# Side-chain replacements in a nanobody modelled against ribosomal protein bS16

The starting design was a 115-residue nanobody (VHH) modelled against a helical face of bacterial small ribosomal subunit protein bS16. Every structure and binding outcome described here came from computation, not from experiment.

Target sequence: MGVRIRLRRAGKTNAPFYQIIVADARAPRDGKFIEKLGYYDPRNENLHIKMDRLQEWVKKGAQLSNPVKVLVKRWQKEKGETSKEEVRNDEGTD

Starting nanobody sequence: EVQLVESGGGLVQAGESLRLSCAASGSIADAYKVGWYRQPPGKQREGVAAIILGVITDYAESVKGRFAISKANAKNTVYLQMNSLRPEDTAVYYCKVVLGSTSYWGQGTQVTVSS

The two are predicted to dock like this:
Amino acid sequence: MGVRIRLRRAGKTNAPFYQIIVADARAPRDGKFIEKLGYYDPRNENLHIKMDRLQEWVKKGAQLSNPVKVLVKRWQKEKGETSKEEVRNDEGTD
Amino acid sequence: EVQLVESGGGLVQAGESLRLSCAASGSIADAYKVGWYRQPPGKQREGVAAIILGVITDYAESVKGRFAISKANAKNTVYLQMNSLRPEDTAVYYCKVVLGSTSYWGQGTQVTVSS
Repeated sequence: MGVRIRLRRAGKTNAPFYQIIVADARAPRDGKFIEKLGYYDPRNENLHIKMDRLQEWVKKGAQLSNPVKVLVKRWQKEKGETSKEEVRNDEGTD
Repeated sequence: EVQLVESGGGLVQAGESLRLSCAASGSIADAYKVGWYRQPPGKQREGVAAIILGVITDYAESVKGRFAISKANAKNTVYLQMNSLRPEDTAVYYCKVVLGSTSYWGQGTQVTVSS
């Protein structure tokens, strides 16, 4: 399966940010994608990842781009480092 | 519910190697993250090595090139190969496994490296 998980640039003229997407490996960088898994806003470093969906794609053989690997490492470290007492996380979806 | 038991710690001389094992009481094949942490004497617990989603490895800068994490799903076991040990690697080493939204920790195993 030639499926990749990568960043897609999005946002408005003065507010760029990135979508984390699943796409066919042969698709153009700005082309269609299969599913959106999250986002990253570099201006405020706001990050969100649907880890359950990402894990299912990886189980199916999807390959992560290097930038996505970096964001996943950060997401997992932040959740692990800040969840010292209980893994009860009520963060809303954005 | 998953219980984690670390083993393989001990006293060794600088330059030697140790292999730590973390045996899980249940399946870890679907873990989001498996990892090793350590707490040096008088210091805060720090991350050492992790496997995320089975495909991403992450290491502390101080152990890159010397330590290697691996996971054997068929044995429900996480390993840490520690080569070229140094006195500053002395710590209690803990295994961590994240399944869904739940983190599981082992009780720790002492590693002491003498010069």

Numbering runs sequentially along each chain and follows no antibody scheme. In the binder's CDR1, D30 formed a salt bridge with target K59 and a backbone hydrogen bond to target Q55, while Y32 lay against target M51, D52 and Q55. In CDR2, I52 met target K73 and Q76, L53 met target M51, L54 and Q55, and V55 met target V58. Binder I56 sat among target L64, K69, V72 and K73, and binder D58 also rested on K73.

Each round modified the best design so far and was compared with it. Replacements always refer to the binder.

## Round 1: Y32L

With Y32L made, recognition of the target was predicted to improve. Leucine kept the tyrosine's contacts with target M51 and Q55 but gave up D52, and the binder repositioned. A smaller aliphatic side chain may fit better beside the methionine. The replacement was carried forward.

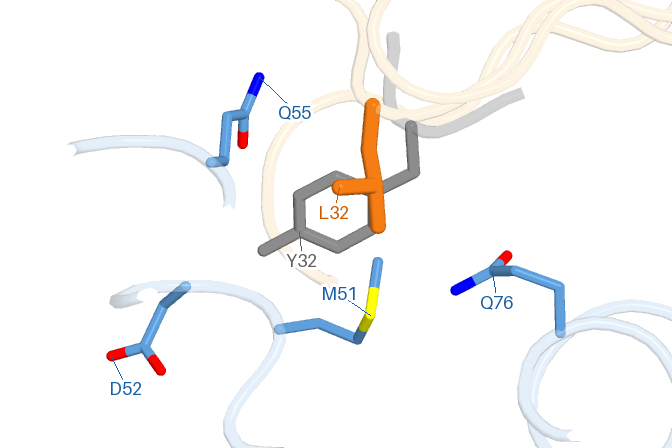
Y32L beside target M51, D52, Q55 and Q76, with the old side chain gray, the new one orange and target residues blue. Each close-up shows one of several predicted models, with close polar atoms joined by dashes; some don't hold up in repeat predictions, and the text doesn't count them.

## Round 2: G100L

The binder was modified through G100L, and its predicted affinity fell sharply. The CDR3 glycine had no consistent partner, whereas leucine reached target D52 in an altered pose. A nonpolar group meeting only a carboxylate may have offered too little to offset the rearrangement. Glycine was retained.

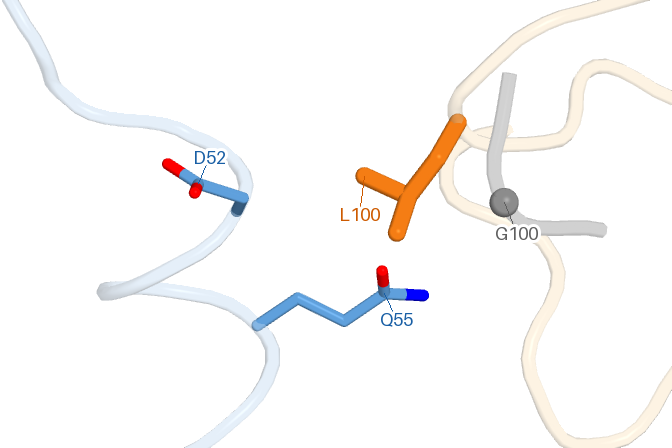
G100L with target D52 and Q55.

## Round 3: D58F

D58F rendered the binder far less potent in the prediction. In the best design so far, the aspartate lay against target K73 and formed a salt bridge with K77; with phenylalanine, the complex could not be modelled reliably. Losing a negative charge beside these lysines was the likely cost, and D58 stayed.

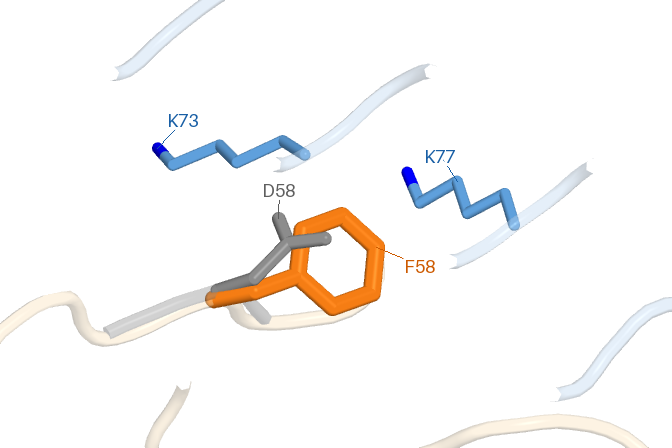
D58F, laid onto the earlier design's pose, with target K73 and K77.

## Round 4: L32F and D58T

Edited by L32F and D58T, the binder was expected to bind much less strongly. No dependable arrangement emerged. Leucine had contacted target M51 and Q55, and aspartate had paired with target K77. Threonine removed that charge, as phenylalanine had in round 3, but the aromatic ring at binder position 32 could also have contributed. Both were discarded.

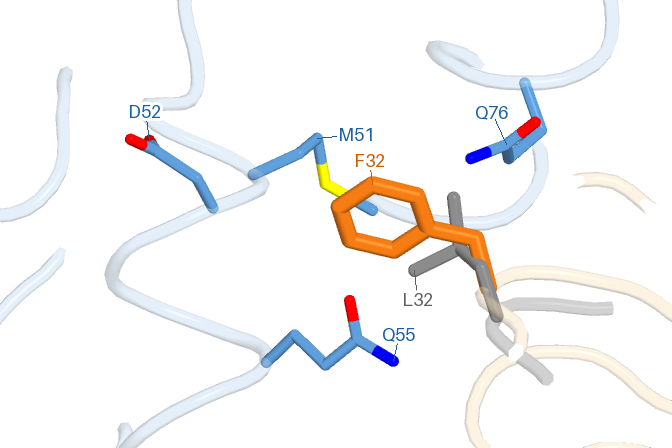
L32F with target M51, D52, Q55 and Q76.

## Round 5: I52V and I56R

When I52V and I56R were made, modelled recognition deteriorated severely. The binder's placement became uncertain. Valine shortened a side chain that had reached target K73 and Q76, while arginine put a positive charge among target L64, K69, V72 and K73. Repulsion by the lysines was plausible, although the replacements were not separated. Neither was kept.

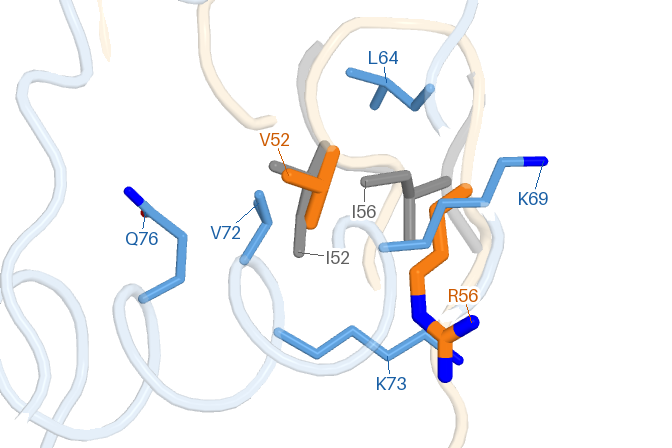
I56R and I52V, laid onto the earlier design's pose, with target L64, K69, V72, K73 and Q76.

## Round 6: L53E and I56R

L53E and I56R were introduced together, and computed affinity dropped steeply. Again there was no trustworthy pose. Binder L53 had covered target M51, L54 and Q55, so both replacements brought charge to partly hydrophobic surfaces. I56R was shared with round 5 but was never tested alone. Both original residues remained.

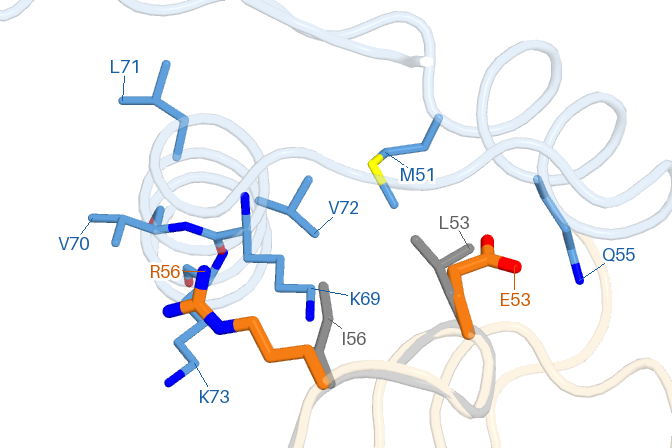
I56R and L53E, laid onto the earlier design's pose, with target M51, Q55, K69, V70, L71, V72 and K73.

## Round 7: L32N

L32N made the predicted binding much weaker. Asparagine formed a hydrogen bond to target Q55, but the leucine's packing against M51 was lost and the binder moved. The polar contact apparently could not substitute for nonpolar coverage of the methionine, and leucine was retained.

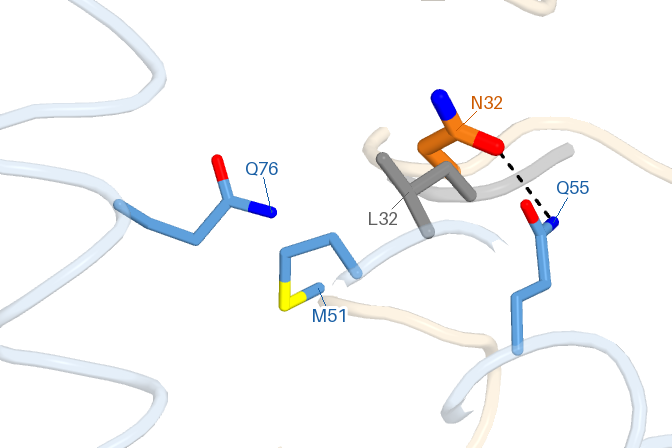
L32N with target M51, Q55 and Q76.

## Round 8: A31S and K96H

Carrying A31S and K96H, the binder was expected to bind less strongly. In CDR1, serine only grazed target Q55, as alanine had. In CDR3, histidine lost the lysine's faint contact with target G80, and the pose changed. These marginal contacts did not explain the decline. The pair was dropped.

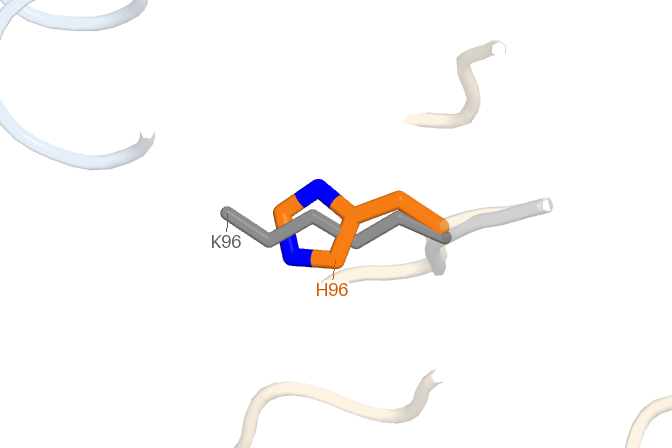
K96H, with the old binder laid onto the new pose and no target residue close enough to be drawn.

## Round 9: K33A and V55Q

With K33A and V55Q in place, computed recognition improved. Binder V55 had by then only brushed target L64. The glutamine hydrogen-bonded to the backbone of target A62 and L64, lay against Q63 and L64, and made a backbone hydrogen bond to K69. An amide suits a loop with exposed peptide groups.

In CDR1, alanine gave up the lysine's salt bridge with target E81 and only skimmed Q76. As the binder resettled, its D30 lost the salt bridge with target K59 and its L53 left target M51. The new hydrogen bonds may have outweighed these losses, though neither replacement was isolated. Both were carried forward.

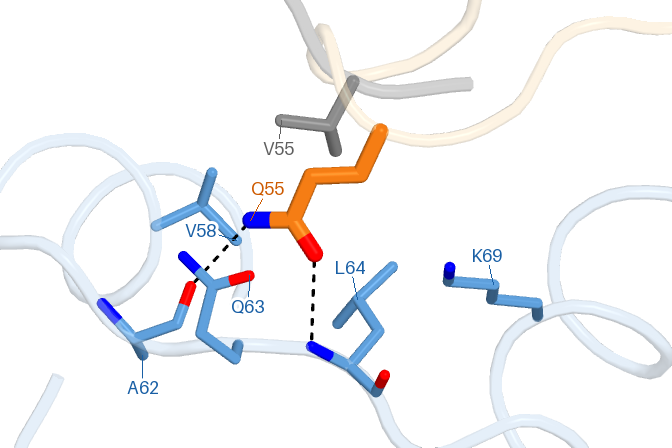
V55Q with target V58, A62, Q63, L64 and K69.

## Round 10: D58W and S103K

Through D58W and S103K, predicted affinity fell a long way. Tryptophan rested on target K77 without the aspartate's salt bridge or its contact with K73. In CDR3, lysine came just within reach of target K79, where serine had no regular partner. The binder moved, its I52 leaving target K73 and its Q55 leaving target A62 and Q63. The result again suggested a need for charge at binder position 58, although S103K may have contributed. Neither was adopted.

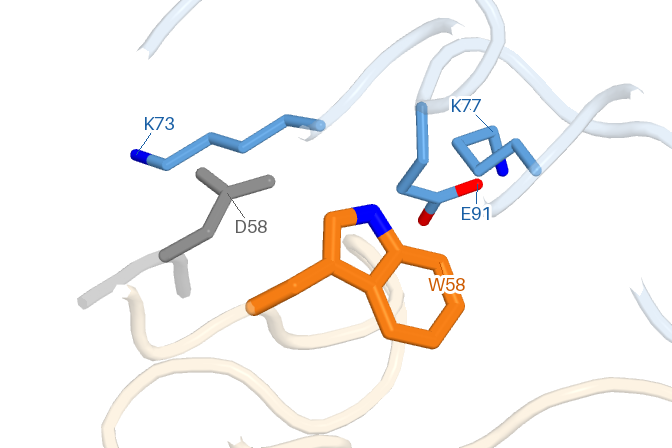
D58W with target K73, K77 and E91.

## Round 11: V98G and G100L

V98G and G100L rendered the binder more potent in the model. Glycine gave up the valine's slight contact with target Q76. In the adjusted pose, binder L100 lay against target M51 and D52 and made a backbone hydrogen bond to K79, where G100 had lacked a stable contact.

The same leucine had reached only target D52 in round 2. Glycine at binder position 98 may have freed CDR3 to place it better, but the round 9 replacements were also now present. Both new replacements were carried forward.

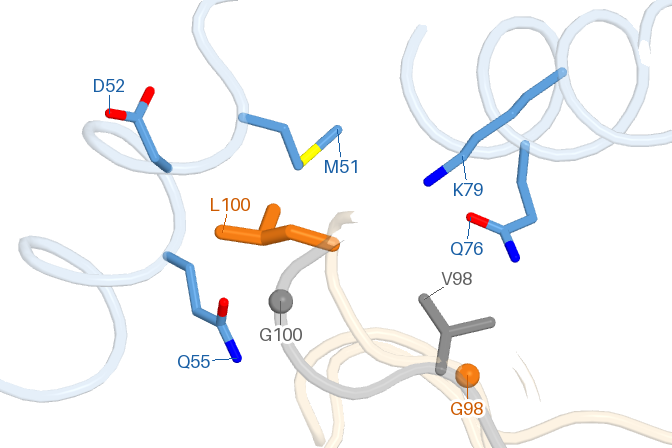
G100L and V98G with target M51, D52, Q55, Q76 and K79.

## Round 12: A33I and I56T

After editing by A33I and I56T, the binder was predicted to bind far less strongly. Its position could not be established. Isoleucine added bulk where alanine had just reached target Q76, and threonine put a smaller, polar group at the site lined by target L64, K69, V72 and K73. Crowding, lost hydrophobic contact or both could have been responsible. The pair was set aside.

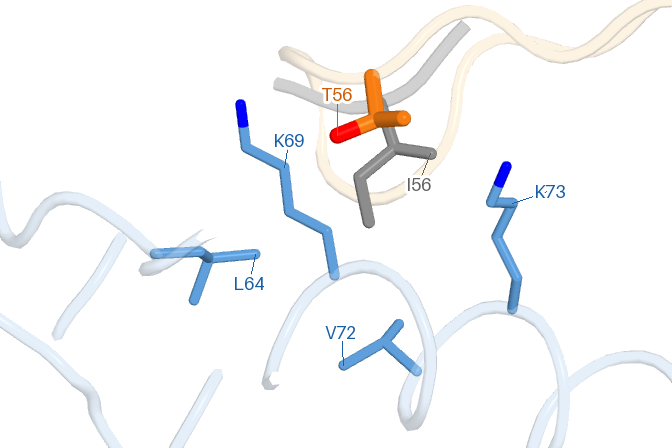
I56T, laid onto the earlier design's pose, with target L64, K69, V72 and K73.

## Round 13: L53F and Q55N

Once L53F and Q55N were made, predicted recognition worsened greatly. No reliable complex was obtained. Phenylalanine may have been too bulky where leucine met target L54 and Q55, and asparagine may have been too short to reach the backbone of target A62 and L64. The effects could not be separated, and neither replacement was kept.

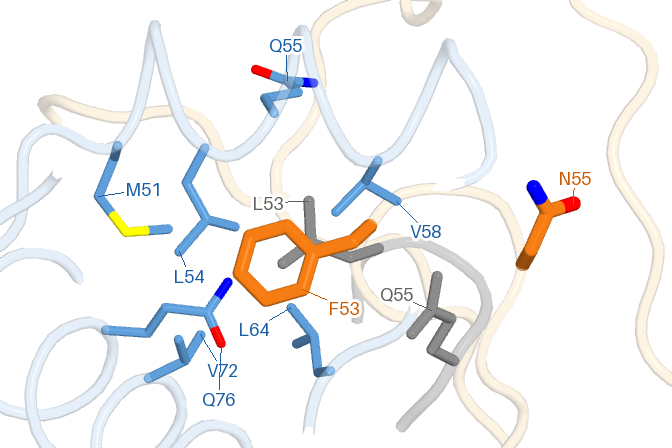
L53F and Q55N with target M51, L54, Q55, V58, L64, V72 and Q76.

## Round 14: I56E

The binder was altered through I56E alone, and its modelled affinity fell sharply. The docking became unreliable, even though glutamate was complementary in charge to target K69 and K73. Together with the arginine and threonine variants, this suggested a hydrophobic site, formed by target L64, V72 and the aliphatic stems of the lysines. Isoleucine stayed.

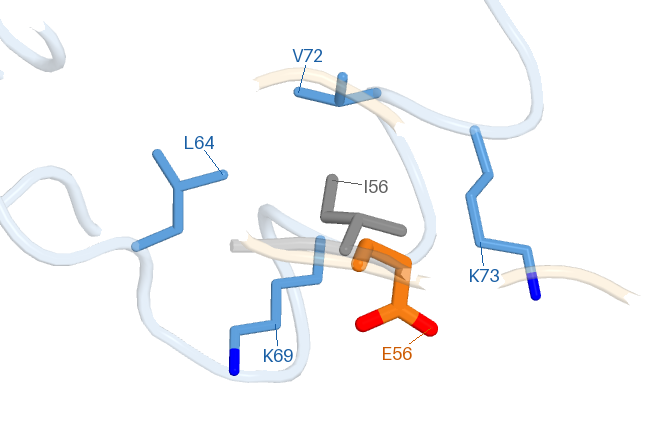
I56E with target L64, K69, V72 and K73.

## Round 15: L32M and S103Q

L32M and S103Q left the binder less potent by computation. Leucine now contacted target M51 and W75, whereas methionine kept only M51. Glutamine gained a fleeting contact with target G80 that serine lacked. Losing the tryptophan contact was a plausible cause, though not an isolated one. Both were discarded.

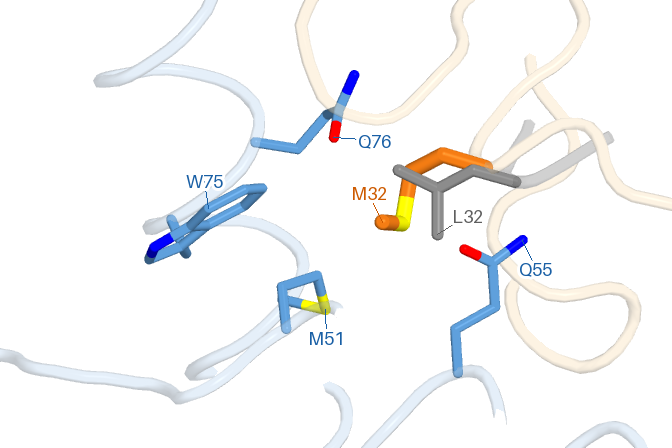
L32M with target M51, Q55, W75 and Q76.

## Round 16: Q55G and L100G

With Q55G and L100G, the binder was expected to bind much less tightly. It had no well-defined placement. The glycines removed both the amide bonded to the backbone of target A62 and L64 and the leucine covering target M51 and D52. This was consistent with those contacts mattering, without showing which mattered more. Both side chains were retained.

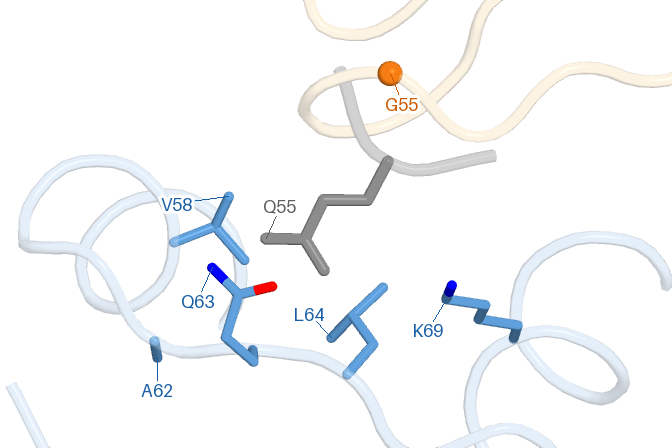
Q55G, laid onto the earlier design's pose, with target V58, A62, Q63, L64 and K69.

## Round 17: L32N

When L32N was made in this later background, computed recognition deteriorated severely. Asparagine lost target M51 and W75 and only brushed Q55 and Q76. Binder L53 regained contact with target M51, evidently without compensating. As in round 7, the position appeared to need a nonpolar side chain, and leucine remained.

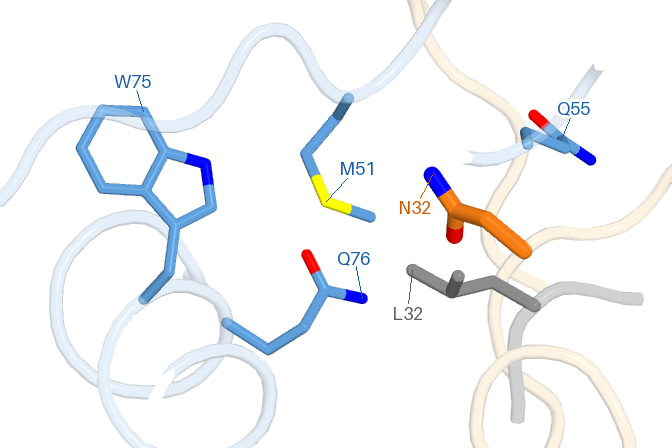
L32N with target M51, Q55, W75 and Q76.

## Round 18: I52L and L99D

Through I52L and L99D, predicted affinity declined. Leucine did not hold the isoleucine's contact with target Q76, while the CDR3 aspartate met target Q55 instead of skimming K79. In the rearranged complex, binder L100 gained packing and a backbone hydrogen bond with target Q55, but binder D30 lost its hold on target Q55 and K59. Binder L32 moved from target M51 to K59. The exchange seemed to cost CDR1 more than CDR3 gained, and the pair was dropped.

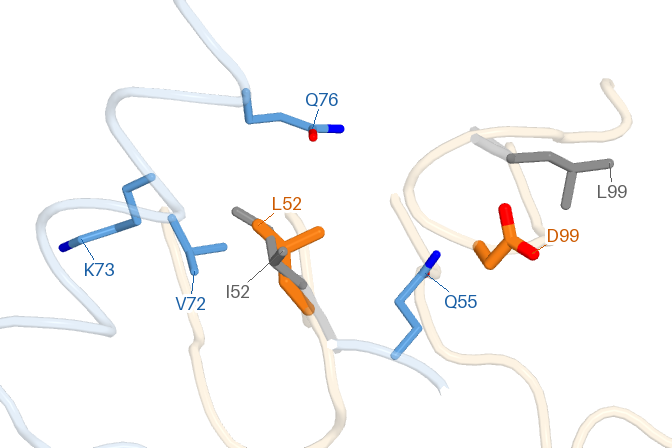
I52L and L99D with target Q55, V72, K73 and Q76.

## Round 19: S101R and S103R

S101R and S103R rendered the binder neither appreciably more nor less potent in the prediction. Neither serine had engaged the target consistently. The pose moved, but binder R101 found no lasting partner and R103 only grazed target G80, E81 and S83. Both positions were probably too peripheral for these arginines to matter, and the serines were kept.

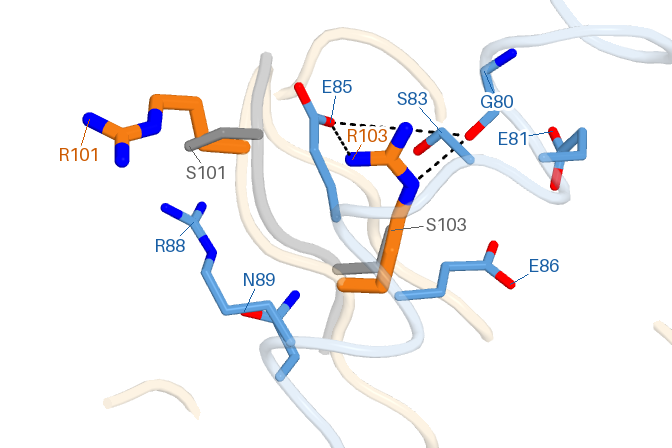
S103R and S101R with target G80, E81, S83, E85, E86, R88 and N89.

## The final design

The best design overall came from round 11 and carried Y32L, K33A, V55Q, V98G and G100L. It was predicted to bind far better than the starting design, and its interface was modelled with confidence.

Final nanobody sequence: EVQLVESGGGLVQAGESLRLSCAASGSIADALAVGWYRQPPGKQREGVAAIILGQITDYAESVKGRFAISKANAKNTVYLQMNSLRPEDTAVYYCKVGLLSTSYWGQGTQVTVSS

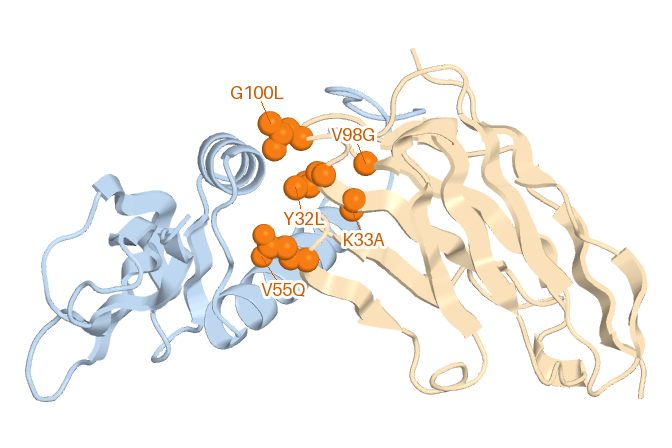
The whole final complex, with the target pale blue, the binder pale orange and side chains that differ from the start as orange spheres.

## What the predictions favored against bS16

The predictions favored aliphatic side chains on the target's hydrophobic patches: binder L32 against target M51 and W75, binder L53 against target L54 and Q55, and binder I56 among target L64, K69, V72 and K73. Binder I52 added contact with target Q76. Leucine at binder position 100 covered target M51 and D52, but was favored only in a design that also had A33, Q55 and G98.

Polar and acidic groups completed the interface. Binder Q55 hydrogen-bonded to the backbone of the target's A62–L64 loop. Binder D30 formed a salt bridge with target K59 in the final model, and binder D58 paired with target K73 and K77.

The predictions argued against asparagine at binder position 32, charge at 56 and loss of the acid at 58. Shortening binder Q55, enlarging or charging L53, and changing I52 also accompanied weaker predicted binding, although only in paired replacements. Added arginines at binder positions 101 and 103 brought no computed benefit.